A minibinder against an MPN domain-containing protein

A tyrosine on one strand of the target offers a partner both a ring to pack against and a backbone to pair with. The target is an MPN domain-containing protein from an Acidobacteriota bacterium, and the binder is a helical miniprotein of 65 residues. All structures and effects described here are model predictions, untested by experiment.

Target sequence: MLPRYGARPVEQFGTVLLDTKHRVLKTAILSVGTRDASLVHPREAFREAAGGGAAAVVLFHNHHSGDSTPSAEDLMLTARLVEAGRVMGIDVVDHLVLADARYCSFKEMGRL

Starting binder sequence: MPKTREFSEETMRRAREILAENENDDDDEYEIVRRFFLYATFVILAQLYGLDIPELVKSFAEQLQ

Predicted structure:
């Protein structure tokens, strides 16, 4: 997050819901706090996308540590959500990890 | 191995301005962090996928208000 707010123990996980032309429909924030992203269940991650007719999603979350490098847990969570999306017909376009003034894209890393 | 990018100084300046302009005296830390986090996410989407940043910011503000 920003320098002043990047040191605070506030973590969020969310999705950006996209239509078939990848236009933004809405965003959904799923959790706030110090809990890690491994607590995100596919049912919760896709709840609004499935109900709202989204064709694709972008996943995003932050690390309060200031390190935007995806953790092993982030990799496993992302793999689970991609597979769930495949079954539901909702494409996971990318996963963005934000920390301090930095970010990392799974797609740019070749992990998606 | 990991490819980490930094937000530009312009992006950080605009983020701070937007947060300050939308701040209430009683806003809690979660709301402030949430607003910045969503703005930063839209900036990334504009950079990686070519969306217009002003359009993303406008849509974001409407959904939060």

The binder's N-terminal loop runs alongside that tyrosine, Y103, while its second helix lies across the target's sheet. Mutations are always in the binder, and each variant is built on and compared with the current lead, initially the starting design.

The complex bearing L48M is predicted to be about as tight as the starting one. In the second helix, L48 only grazes target D94, L96, Y103, S105 and E108, and methionine grazes D94 alone. So peripheral a contact appears to matter little.

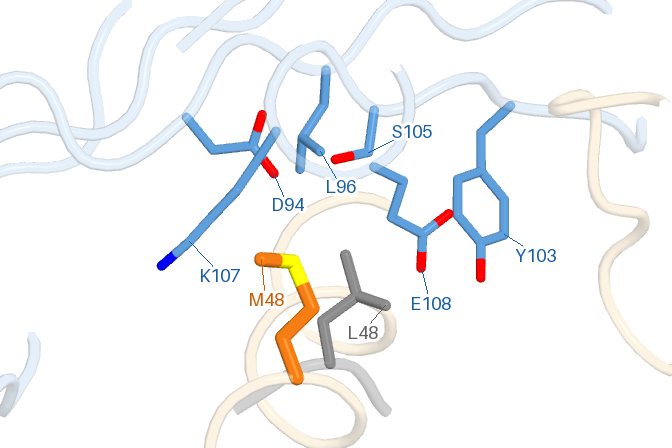
L48M near target D94, L96 and Y103, with the old side chain gray, the new one orange and target residues blue. The close-ups each come from a single predicted structure, whose polar contacts are dashed; the description keeps to bonds found in a majority of the models.

Carrying Y30W and V33N, the binder is expected to attach less firmly. In the lead's second helix, Y30 rests on target V10 and V32, and V33 on target Y5 and V10. The variant has no reliable pose, so either the larger ring or the polar amide could be responsible.

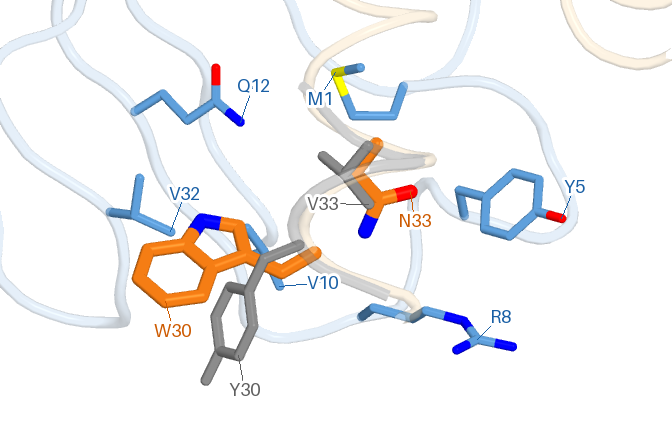
Y30W and V33N laid onto the earlier design's pose, near target Y5, V10 and V32.

The model estimates that F36W leaves binding essentially unchanged. The ring at this second-helix position trades target L2 for D100, and binder P2 picks up target M109. There seems to be room for an indole, but no reward for it.

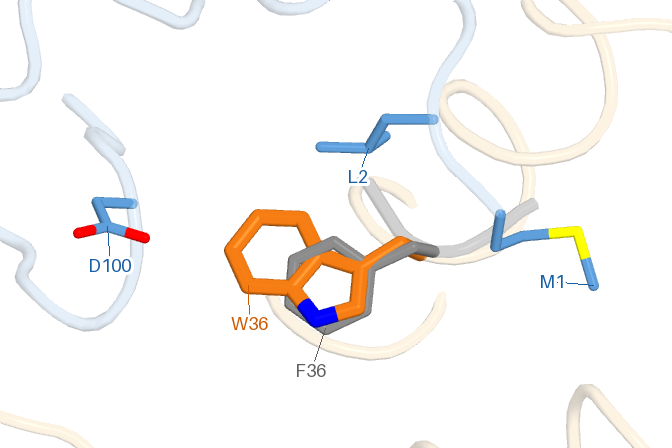
F36W beside target M1, L2 and D100.

Applied together, M12R and L45N are predicted to disfavor binding strongly. M12, in the first helix, packs against target L2 and A101, and L45, in the second, against target V16 and V58. No dependable pose emerges. Polar groups would plausibly suit neither patch, though their effects cannot be separated.

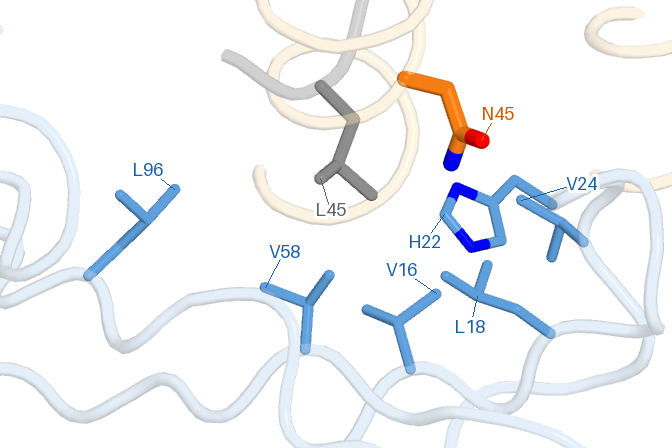
L45N near target V16, V58 and L96.

F37Y with Y39F yields a binder computed to be equivalent to the current lead. F37 lies against target Q12, F60, H61, N62 and L98; tyrosine keeps N62 and L98 and hydrogen-bonds to the backbone of D100. Position 39 makes no lasting target contact with either ring. Elsewhere, binder Q47 loses its hydrogen bond to target Y103, and the pair is not retained.

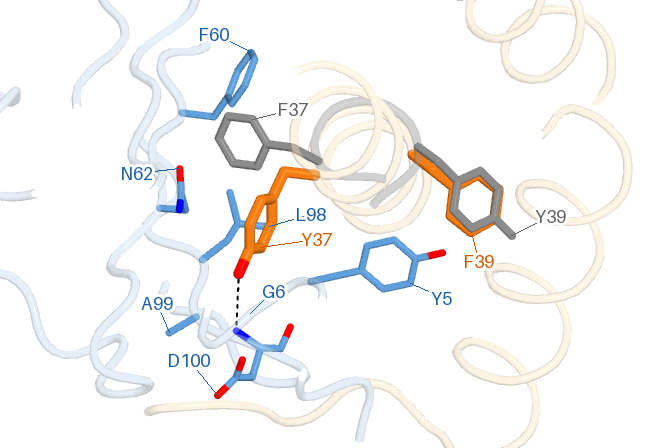
F37Y and Y39F, with target F60, N62, L98 and D100.

With Y49W in place, predicted binding is weaker. Late in the second helix, Y49 packs against target V93 and hydrogen-bonds to D94. The variant cannot be placed with confidence, but tryptophan is bulkier and lacks the hydroxyl, and either difference could upset that fit.

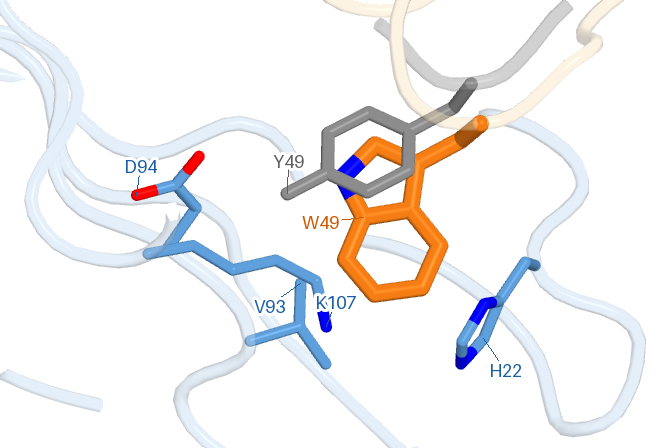
Y49W beside target V93 and D94.

The complex bearing L38S is likely, by the model, to be looser. From the middle of the second helix, L38 covers target I29 and F60. Although the variant's pose is uncertain, a small polar serine would presumably cover these hydrophobic side chains poorly.

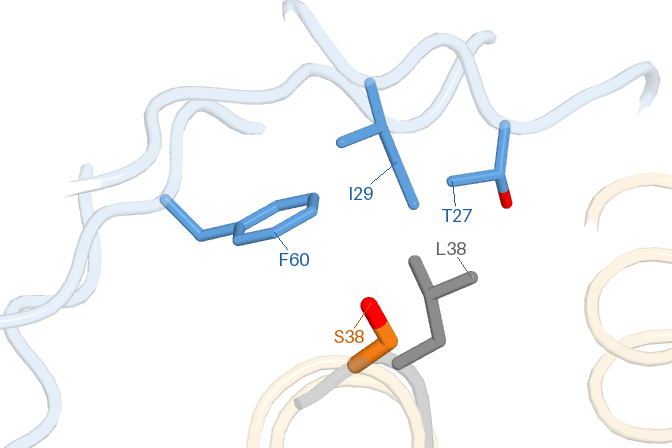
L38S near target T27, I29 and F60.

Carrying V33T alone, the binder is expected to hold less firmly, and its pose is unresolved. Threonine has nearly valine's shape, with a hydroxyl replacing a methyl, which suggests that the spot between target Y5 and V10 prefers a nonpolar group. This also fits the earlier result with asparagine.

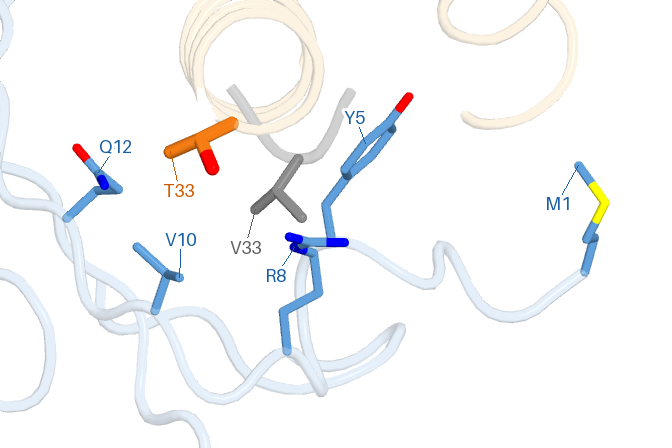
V33T near target Y5, R8 and V10.

The model estimates that F37Y alone boosts binding greatly, and this variant becomes the current lead. The ring again keeps target N62 and L98, gives up Q12, F60 and H61, and hydrogen-bonds to the D100 backbone. Binder R34 also gains packing on target V10 and a hydrogen bond to Q12. The hydroxyl plausibly anchors the ring, but the same bond appeared in the neutral double variant. Y39F therefore seems to have cancelled the benefit, in a way the contacts at position 39 do not explain.

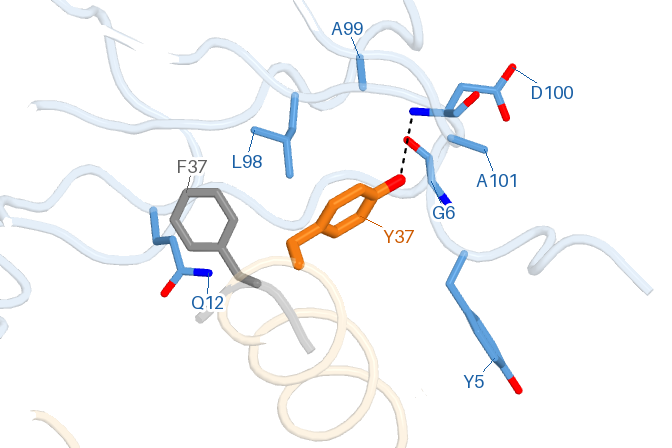
F37Y among target Q12, L98, A99 and D100.

Applied to this lead, Y30D is predicted to disfavor binding strongly. Aspartate forms a salt bridge with target R8 and still touches V10, but loses the tyrosine's contact with V32. Binder R34 also loses a hydrogen bond to target Q12. Here the new charge pair apparently fails to repay what is lost.

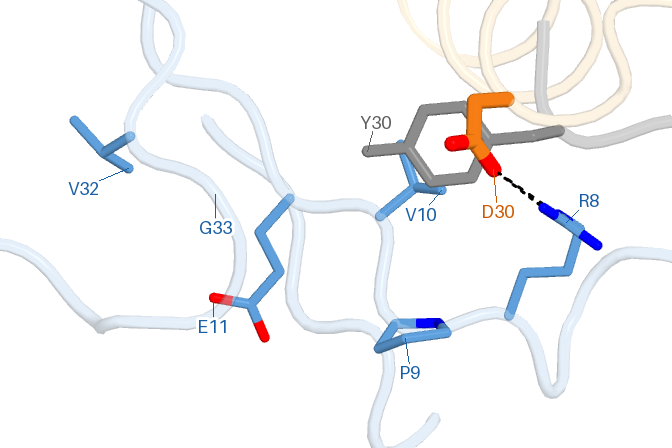
Y30D beside target R8, V10 and V32.

Y30D combined with R34L yields a binder predicted to be tighter, and both mutations are carried into the new lead. D30 makes the same contacts as before. A helical turn away, leucine packs on target V10, E11 and Q12, keeping the backbone hydrogen bond to Q12 while giving up arginine's other bond to Q12 and its contact with V32. Binder F36 and Y37 now reach target Y5.

R34L thus more than rescues Y30D, perhaps by improving nonpolar packing or by removing a positive charge that competes with target R8 for the aspartate. Leucine is not tried alone, so whether D30 helps remains open.

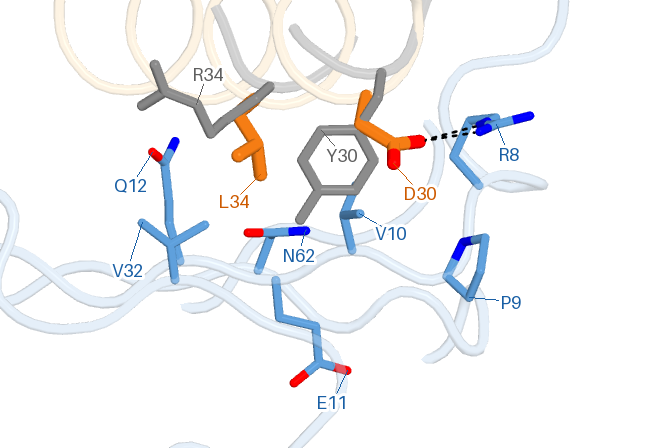
R34L and Y30D beside target R8, V10, E11 and Q12.

With F7R in place, modelled binding is weaker than for the current lead. In the N-terminal loop, F7 packs on target L98, A101, R102 and Y103 and pairs backbones with A101. Arginine instead hydrogen-bonds to Y103 and forms a salt bridge with E108, while binder R5 loses its backbone pairing with Y103 and approaches the like charge of target R102. The aromatic ring appears to hold this loop in register.

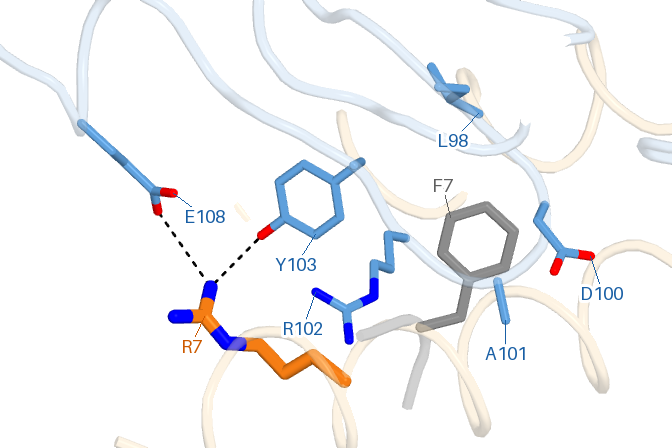
F7R near target A101, R102, Y103 and E108.

The complex bearing V33T and S59A is predicted to be much looser. V33 packs on target Y5, R8 and V10, whereas threonine merely brushes Y5. In the third helix, S59 touches target K26 and hydrogen-bonds to T27; alanine loses these contacts and meets V24 instead. Both losses may count, but V33T was already unfavorable on an earlier lead, so the share due to S59A is unknown.

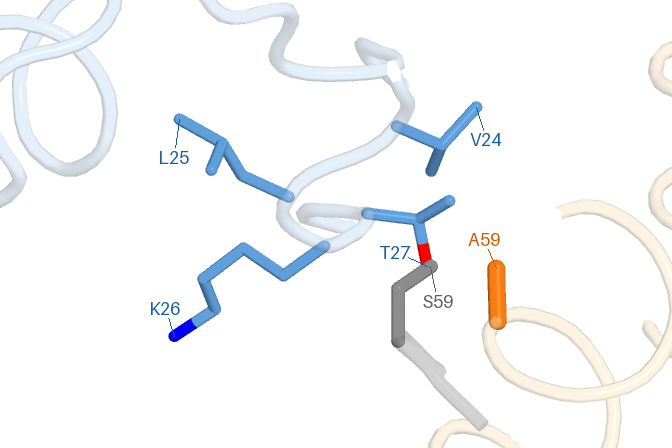
S59A near target V24, K26 and T27.

Carrying I18L, the binder is expected to attach about as firmly as before. Neither isomer at this first-helix position keeps contact with the target, consistent with a conservative exchange outside the interface.

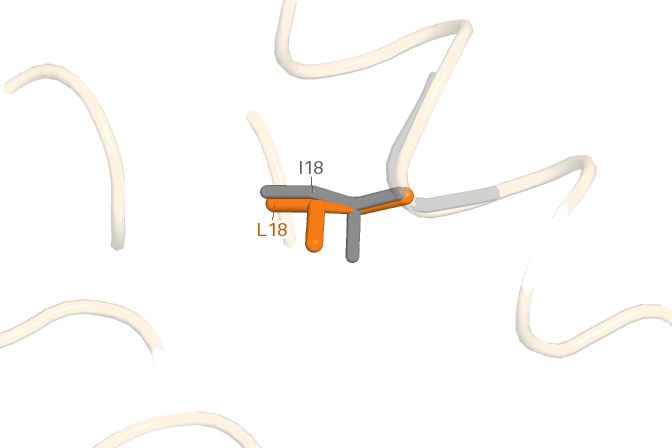
I18L, with no target residue near enough to be drawn.

The model estimates that R35A with Y49H diminishes binding sharply. Position 35, in the second helix, has no persistent target contact before or after. Histidine keeps the tyrosine's packing on target V93 and D94 and a hydrogen bond to D94, and adds K107. These local contacts do not explain the drop, although binder V33 and L34 both lose target V10. Neither mutation can be singled out.

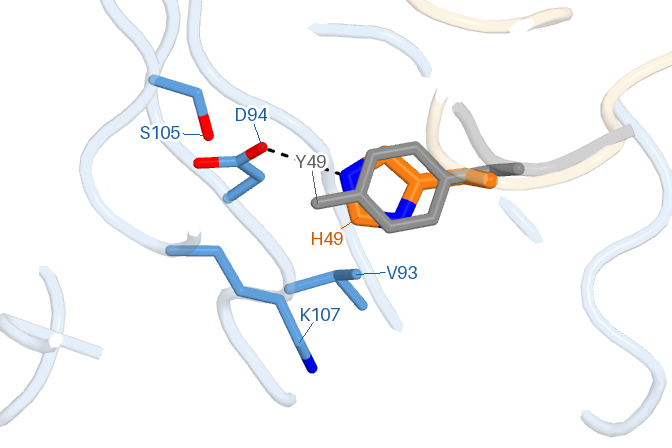
Y49H beside target V93, D94 and K107.

Applied together, R16I and Q63E are predicted to be binding-neutral. Position 16, in the first helix, only skims the target's N-terminus with either side chain. In the third helix, Q63 packs on target K26 and A28; glutamate gives up A28 and forms a salt bridge with K26, without net benefit.

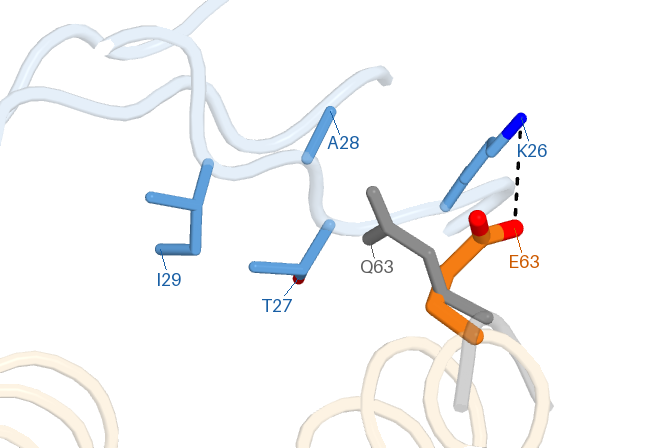
Q63E near target K26 and A28, in the variant that also carries R16I.

Q63E by itself yields a binder computed to be looser. This time glutamate touches target T27 and makes no salt bridge, and binder Y37 loses target Y5. The charge pair with K26 appears unreliable, and R16I seems to offset the cost for reasons its faint contacts do not reveal.

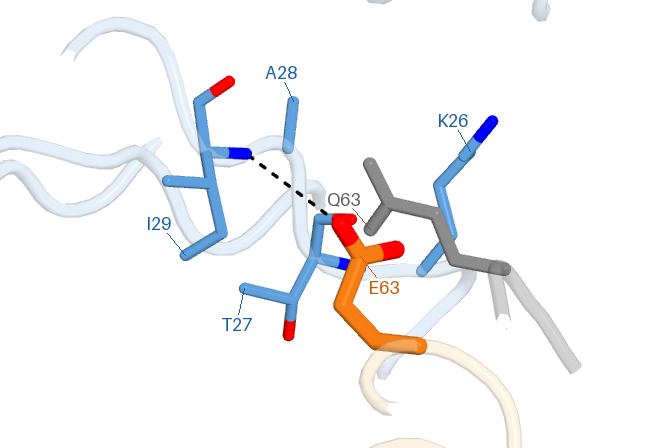
Q63E alone, near target K26, T27 and A28.

The best design overall carries Y30D, R34L and F37Y. It is predicted to bind far better than the starting design, with a confidently modelled interface.

Final binder sequence: MPKTREFSEETMRRAREILAENENDDDDEDEIVLRFYLYATFVILAQLYGLDIPELVKSFAEQLQ

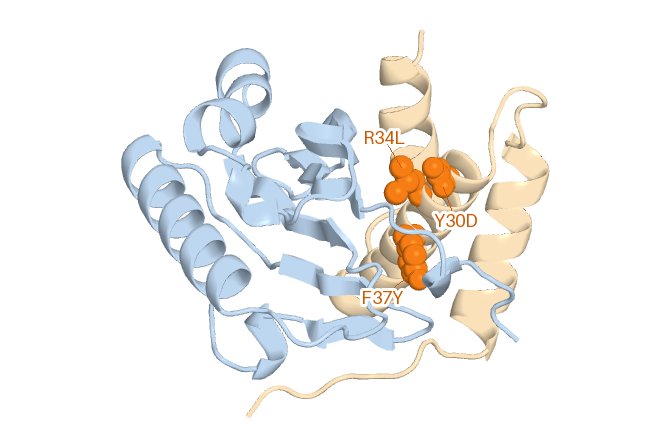
The final complex, with the target pale blue, the binder pale orange and side chains that differ from the start as orange spheres.

For this target, the predictions favor a largely nonpolar second helix with well-placed polar anchors. The clearest preference is for tyrosine at binder position 37, reaching the target's D100 backbone, with Y39 retained. They favor valine at 33 against target Y5 and V10, leucine at 38 against F60, and probably leucine at 45 against V58. Binder Y49 suits target V93 and D94, and aspartate at 30 is favored only in the company of leucine at 34. On the flanks, they favor an aromatic F7 beside target A101 and Y103, a neutral Q63 by K26, and, less certainly, S59 bonded to T27. Binder positions 18, 36 and 48 tolerate the similar residues tried. The predictions argue against polar replacements at the hydrophobic contacts, tryptophan at 49, and giving up established packing merely to gain a salt bridge.